# Shaping a nanobody against a thioredoxin domain-containing protein

This site on the thioredoxin domain-containing protein of *Roseibacillus persicicus* poses a mixed chemical problem. Aromatic rings and prolines lie alongside lysines and glutamates, so a binder has to cover nonpolar surface while accommodating charges that are costly to take out of water.

Target sequence: MGMKAILTTIALFLTATFAFAEKEGWTTDLEAAFTKAEKEKKSVLVEFTGSDWCPPCKMMAKNVFTKKEFIEKAGEDFILVELDFPNGDKELKKKNEPYAEKYKIEGFPTVILFDSKGKEYERFFASAHPTVEKFLSHIQSAKK

Starting nanobody (VHH): EVQLVESGGGLVQAGGSLRLSCVASGIISSNGPMAWYRQPPGNERDWVATIQAGEPYYADSVKGRFTVSRDNAKNTLYLQMNSLEPEDTATYYCWDFWSDIWGQGTLVTVSS

Predicted starting complex, target first:
């Protein structure tokens, strides 16, 4: 009497997984962002930030720029670029300093909006619009 | 080269006031970030206040008691400290973001 019934009924079931929206986040490569924006006919949003020392920058990161709703909605019209100037990473700060000089950045967090051809059309301190709703309203109303 | 020199520290009773000054020599940005930090005895350096483009920012522990300001004509950063508490005892440092230069510090001692 042989038991040859190997039960292989482990069906692959669909499991409901909670997919967190990620990716459509921020890039750190400004030159690639301009190339992508021209190809996709999107604007570019560049945040100049001080992630480990700048209090309004930390507030904006916490309340706006890391929020899924912001990234998804802003990402429809903008390539999002973060240029960071940390105290704890002197090499990253030095790498990004030429951009701060080029765009005449004196304070943080500064946001600059560029059209799909790389032309600046708006700049402001991000902390002037400290919620997802206010920030989105501002960048949508400024869009040309 | 940029140099920063703090002054105005000293001994004060709790509830008292002091005004710190940080004089910059050399060229610094008139609107760039400058800040006050403090190092309590035996502790790490803590952020106190920042000013950039005329906008001040404060640590929660000093909000409403301290005021940071800047006089670009005198190339000087100020910290007005009111309602001082023993916990405010520290060496206070001035910092300029773009040059990444620190002053040598000025000692504030608040006695109870």

All structures and binding effects here are computed predictions, not experimental findings. Numbering is sequential along each chain rather than by an antibody scheme. Each trial is compared with the parent sequence, meaning the best design so far.

## Trial 1: Y57F

Relative to the parent sequence, Y57F does essentially nothing to predicted binding and is not kept. In CDR2, Tyr57 and Phe57 both rest against target Pro56, which suggests that the hydroxyl contributes little.

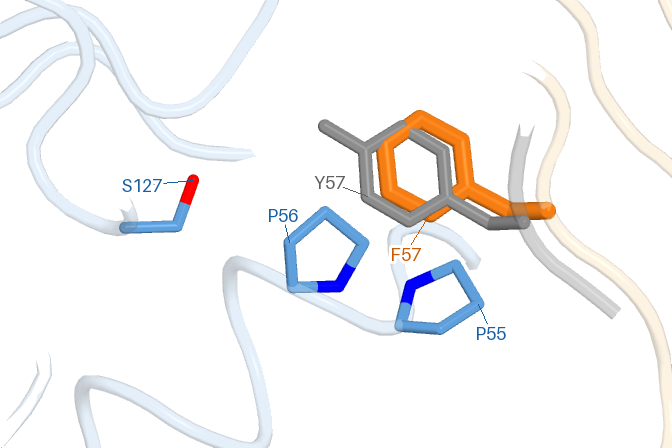
Y57F, with the old side chain gray, the new one orange, and target Pro55, Pro56 and Ser127 blue. Throughout, dashed lines are the polar contacts of just the one model drawn; the text goes by what most predictions agree on, which may be fewer bonds.

## Trial 2: G32L

The binder is altered by G32L, and its predicted grip loosens greatly. Gly32 in CDR1 only grazes target Glu106, and the leucine variant cannot be placed reliably. The loop may need glycine's small size or backbone freedom.

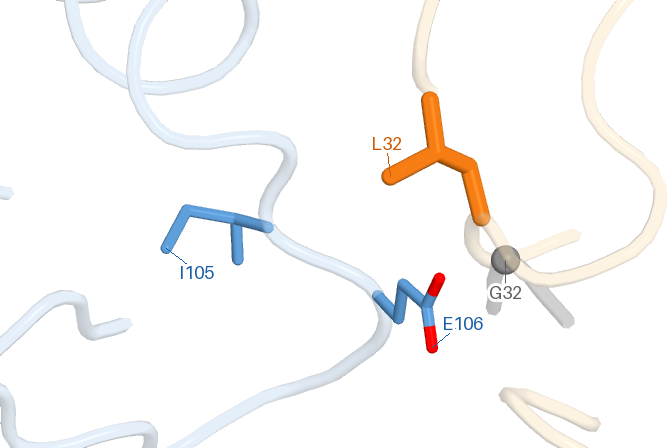
G32L beside target Ile105 and Glu106.

## Trial 3: P33Y, Q52T and A53I

The P33Y/Q52T/A53I variant is expected to bind far more weakly than the parent sequence. Originally, CDR1 Pro33 lies against target Trp53 and Phe108. In CDR2, Gln52 hydrogen-bonds to the backbone of target Phe108, and Ala53 meets target Phe125. The variant has no dependable binding geometry. Crowding is plausible, but no single mutation can be blamed.

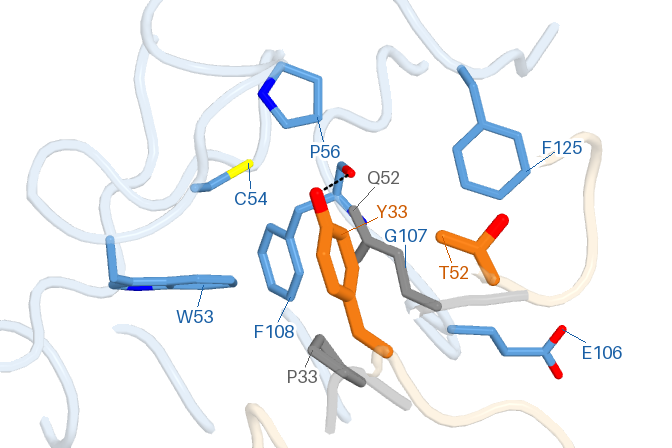
P33Y and Q52T near target Trp53, Gly107, Phe108 and Phe125.

## Trial 4: Y57W

I'd call Y57W a winner for predicted binding. Where tyrosine contacts only target Pro56, the larger indole covers Pro55 too, and proline rings generally sit well on aromatic faces. Binder Trp98 also gains contact with target Glu106, including a hydrogen bond to its backbone, so the benefit may be partly indirect. Y57W joins the parent sequence.

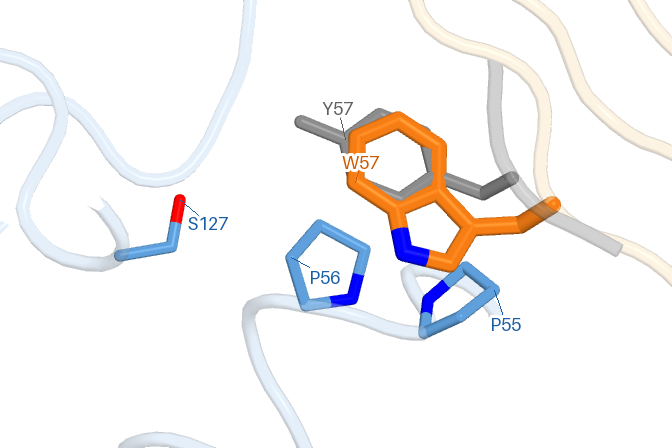
Y57W beside target Pro55, Pro56 and Ser127.

## Trial 5: N31K, G32N and W95Q

What N31K, G32N and W95Q do to modelled binding is reduce it sharply. In CDR1, Lys31 still touches target Glu106 but loses Asn31's hydrogen bond, while Asn32 merely brushes that glutamate, as glycine does. In CDR3, Trp95 lies against target Trp53 and Asn87, whereas Gln95 hardly reaches Asn87. Either loss could matter, and this trial cannot separate the mutations.

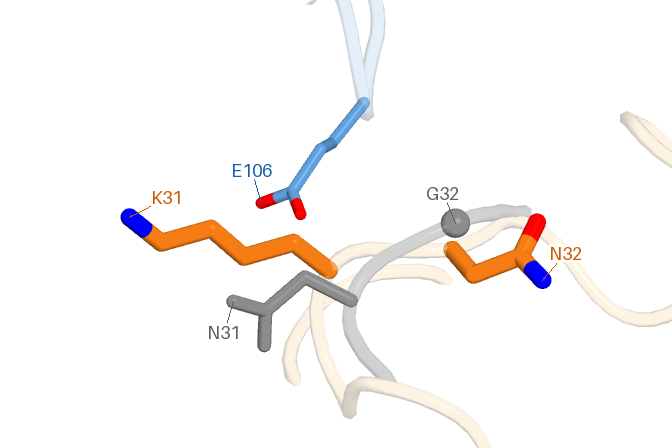
N31K and G32N beside target Glu106.

## Trial 6: D100Q

With D100Q, the binder's computed hold becomes much looser. Asp100 in CDR3 forms a salt bridge with target Lys90. Neutral Gln100 instead hydrogen-bonds to target Asn87 and leans on Lys93. Binder Trp95 also loses target Asn87, and the backbone of binder Phe97 loses its hydrogen bond to target Lys93. The new contacts apparently cannot make up for these losses.

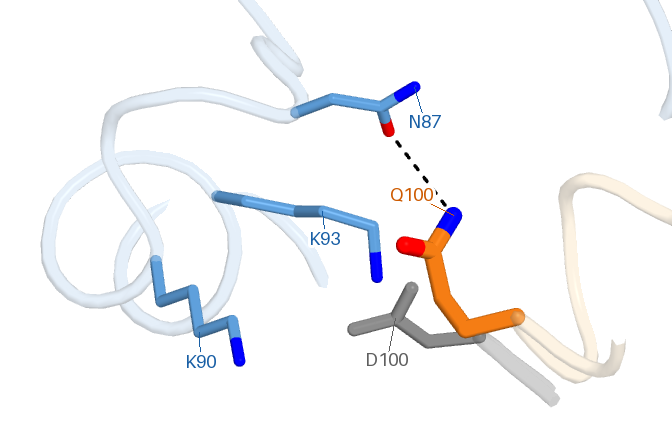
D100Q among target Asn87, Lys90 and Lys93.

## Trial 7: Q52V

The Q52V variant is predicted to bind more strongly than the parent sequence. Binder Gln52 touches target Gly107 and Phe108 and hydrogen-bonds to the latter's backbone. Val52 gives up that bond and nestles against target Trp53, Pro56 and Phe108. Covering these rings seems worth more than a hydrogen bond that water can also supply. Q52V is carried forward.

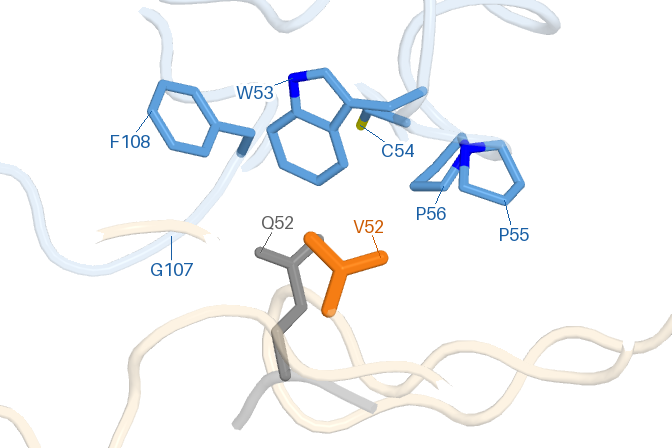
Q52V among target Trp53, Pro56, Gly107 and Phe108.

## Trial 8: D100K

I'd call D100K a heavy loser for predicted binding. It replaces the binder's partner for target Lys90 with another positive charge. Repulsion is a reasonable inference, although the variant yields no trustworthy complex to inspect.

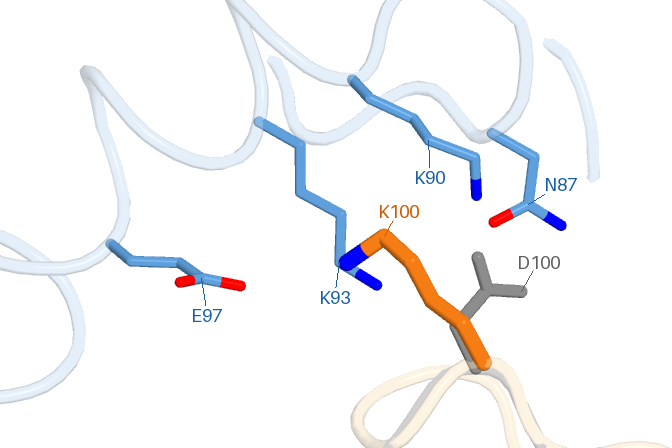
D100K laid onto the earlier design's pose, near target Asn87, Lys90, Lys93 and Glu97.

## Trial 9: S30Y, T50M and V52I

Together, S30Y, T50M and V52I improve predicted binding. In CDR2, Met50 keeps threonine's contact with target Pro55 and also reaches Trp53. Binder Ile52 retains valine's contacts and adds target Cys54. Neither serine nor tyrosine at CDR1 position 30 touches the target consistently. Fuller nonpolar packing is the likely explanation, though no mutation is isolated. All three enter the parent sequence.

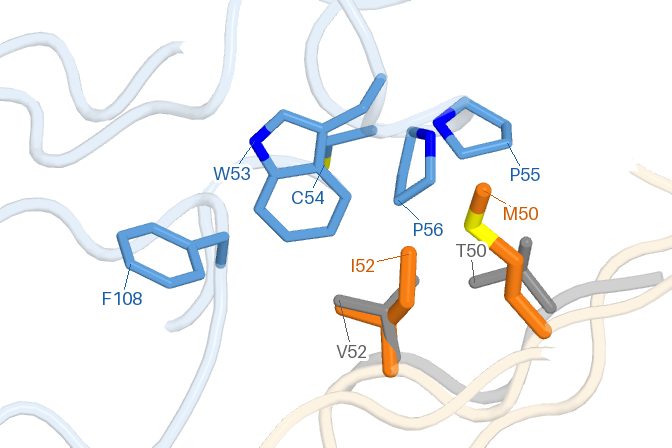
V52I and T50M among target Trp53, Cys54, Pro55, Pro56 and Phe108.

## Trial 10: W57Y

The binder is altered by W57Y, and its modelled grip stays about as it was. In this background tyrosine reaches both target Pro55 and Pro56, just as tryptophan does. Covering both prolines may therefore matter more than which ring does it. The parent sequence retains Trp57.

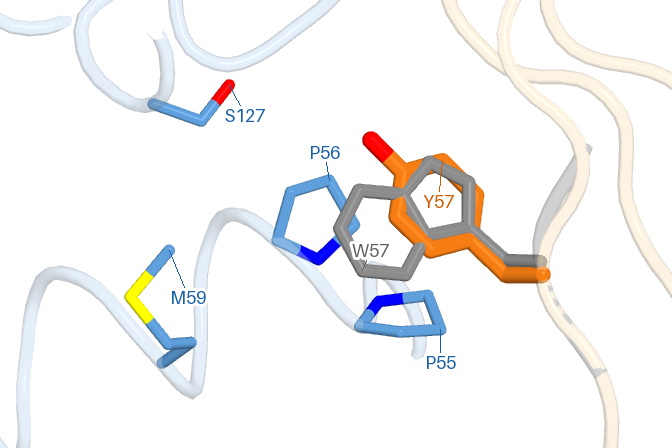
W57Y near target Pro55, Pro56, Met59 and Ser127.

## Trial 11: F97E

The F97E variant is expected to bind much more weakly than the parent sequence. Phe97 in CDR3 sits against target Trp53, Phe85, Lys93 and Phe108, and its backbone hydrogen-bonds to that lysine. No convincing bound arrangement emerges with glutamate, probably because ring packing is lost and a carboxylate is costly to bury among aromatics.

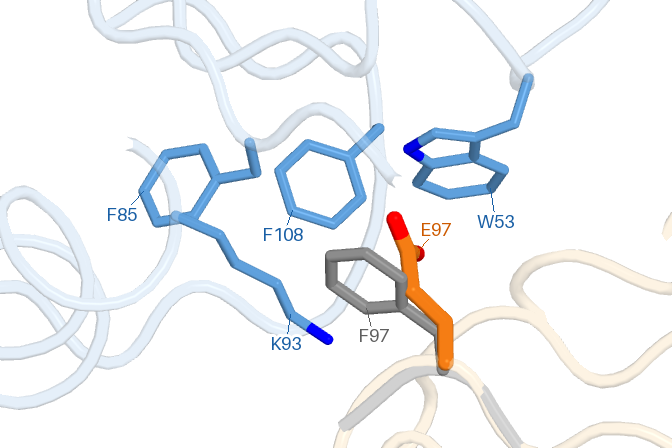
F97E laid onto the earlier design's pose, among target Trp53, Phe85, Lys93 and Phe108.

## Trial 12: F97W

I'd call F97W a big loser for computed binding. Trp97 keeps all of phenylalanine's contacts, so these alone don't explain the drop. Elsewhere, binder Ile52 loses target Trp53, and binder Trp98 loses target Phe85. The larger ring may be pushing other side chains out of place.

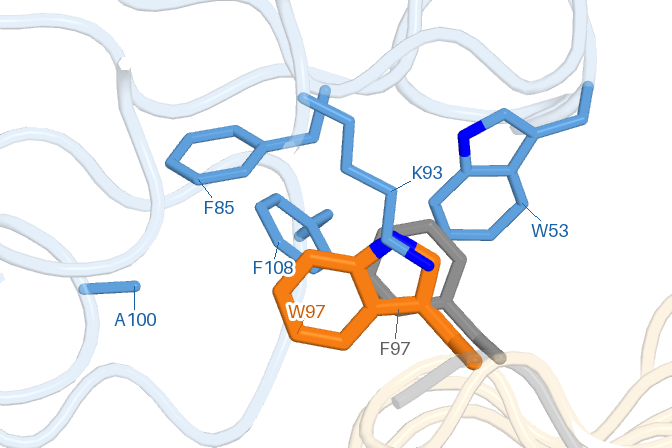
F97W among target Trp53, Phe85, Lys93, Ala100 and Phe108.

## Trial 13: N31Q, I52V and D100R

What N31Q, I52V and D100R do to predicted binding is cut it severely. Binder Gln31 touches target Glu106 and Phe125 but lacks asparagine's hydrogen bond, and Val52 retains only target Pro56. Binder Arg100 trades the salt bridge with target Lys90 for one with Glu97, while sitting near the like charge of Lys93.

Binder Phe97 also loses target Phe85 and its hydrogen bond to Lys93. New hydrogen bonds from binder Ser29 and Gly32 to target Glu106 apparently fail to compensate, and each mutation's share is unknown.

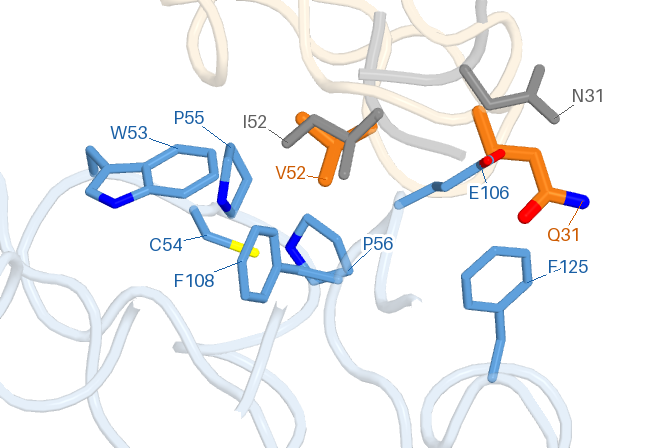
I52V and N31Q near target Trp53, Pro56, Glu106, Phe108 and Phe125.

## Trial 14: W95I

With W95I, the binder's predicted grip is greatly loosened. Trp95 in CDR3 rests on target Trp53, whereas the isoleucine variant finds no reliable placement. Hydrophobicity alone seems insufficient here, and the broad, flat ring may be what counts.

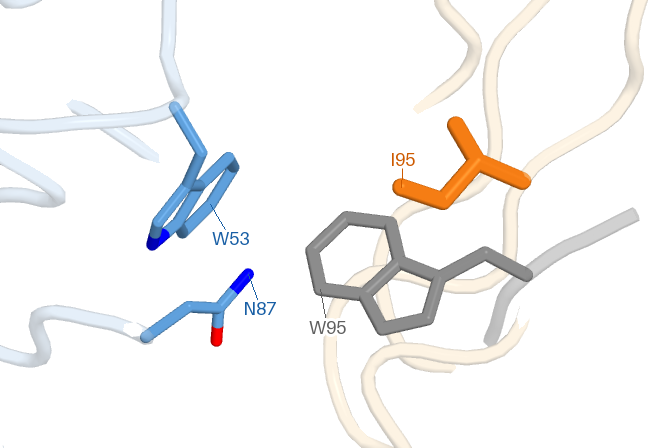
W95I beside target Trp53 and Asn87.

## Trial 15: G32T, I52E and F97L

The G32T/I52E/F97L variant is predicted to bind far more weakly than the parent sequence. It enlarges the glycine near target Glu106, puts a charge where binder Ile52 meets nonpolar surface, and removes the binder ring that contacts target Trp53, Phe85 and Phe108. Any of these could hurt, and the modelled complex is too uncertain to say which.

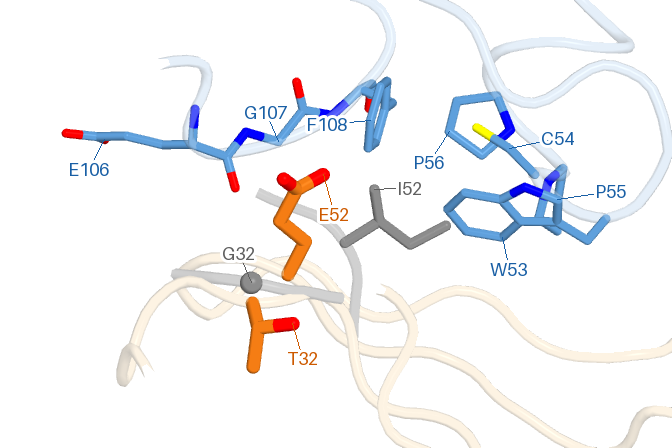
I52E and G32T laid onto the earlier design's pose, near target Trp53, Pro56, Glu106 and Phe108.

## Trial 16: G32L

On the current parent sequence, I'd call G32L a major loser for predicted binding. Glycine brushes target Glu106, and leucine merely skims the stretch from Ile105 to Phe108. Meanwhile, binder Trp98 loses target Phe85 and Phe108. Extra bulk in CDR1 may shift the binder enough to disturb CDR3.

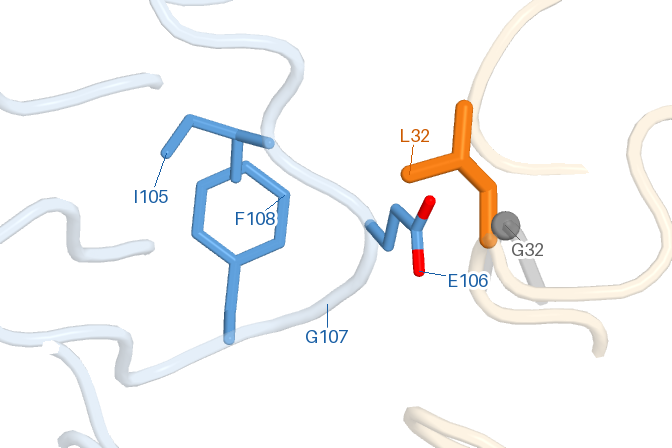
G32L beside target Ile105, Glu106, Gly107 and Phe108.

## What this target wants from a binder

The best design carries S30Y, T50M, Q52I and Y57W. Its interface is modelled with confidence, and its predicted binding is far better than the starting nanobody's.

Final sequence: EVQLVESGGGLVQAGGSLRLSCVASGIISYNGPMAWYRQPPGNERDWVAMIIAGEPWYADSVKGRFTVSRDNAKNTLYLQMNSLEPEDTATYYCWDFWSDIWGQGTLVTVSS

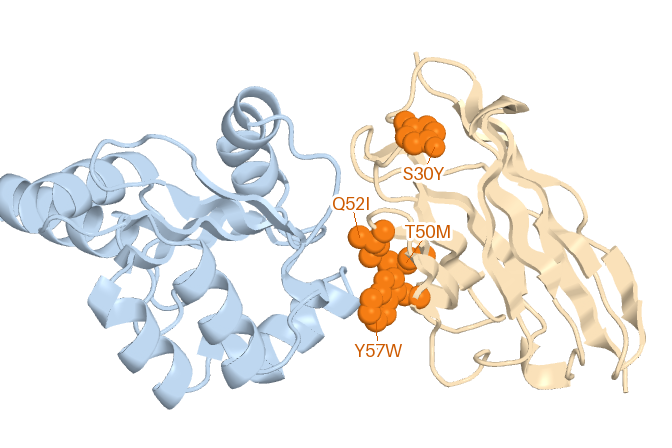
The final complex, with the target pale blue, the binder pale orange and side chains that differ from the start as orange spheres.

The predictions favor closely fitted nonpolar side chains around target Trp53, Pro55, Pro56 and Phe108. In CDR2, that means a branched aliphatic residue at 52 and an aromatic ring spanning both prolines at 57. Met50 fits too, though it is never tested alone. Binder Pro33, Ala53, Trp98 and framework Trp47 complete the packing.

In CDR3, the predictions favor tryptophan at 95, phenylalanine at 97 and aspartate at 100, the last paired with target Lys90. In CDR1, they favor keeping Gly32 and, less certainly, Asn31 with its hydrogen bond to target Glu106.

They argue against bulk at binder position 32, glutamine or a positive charge at 100, isoleucine at 95, and either glutamate or a larger ring at 97.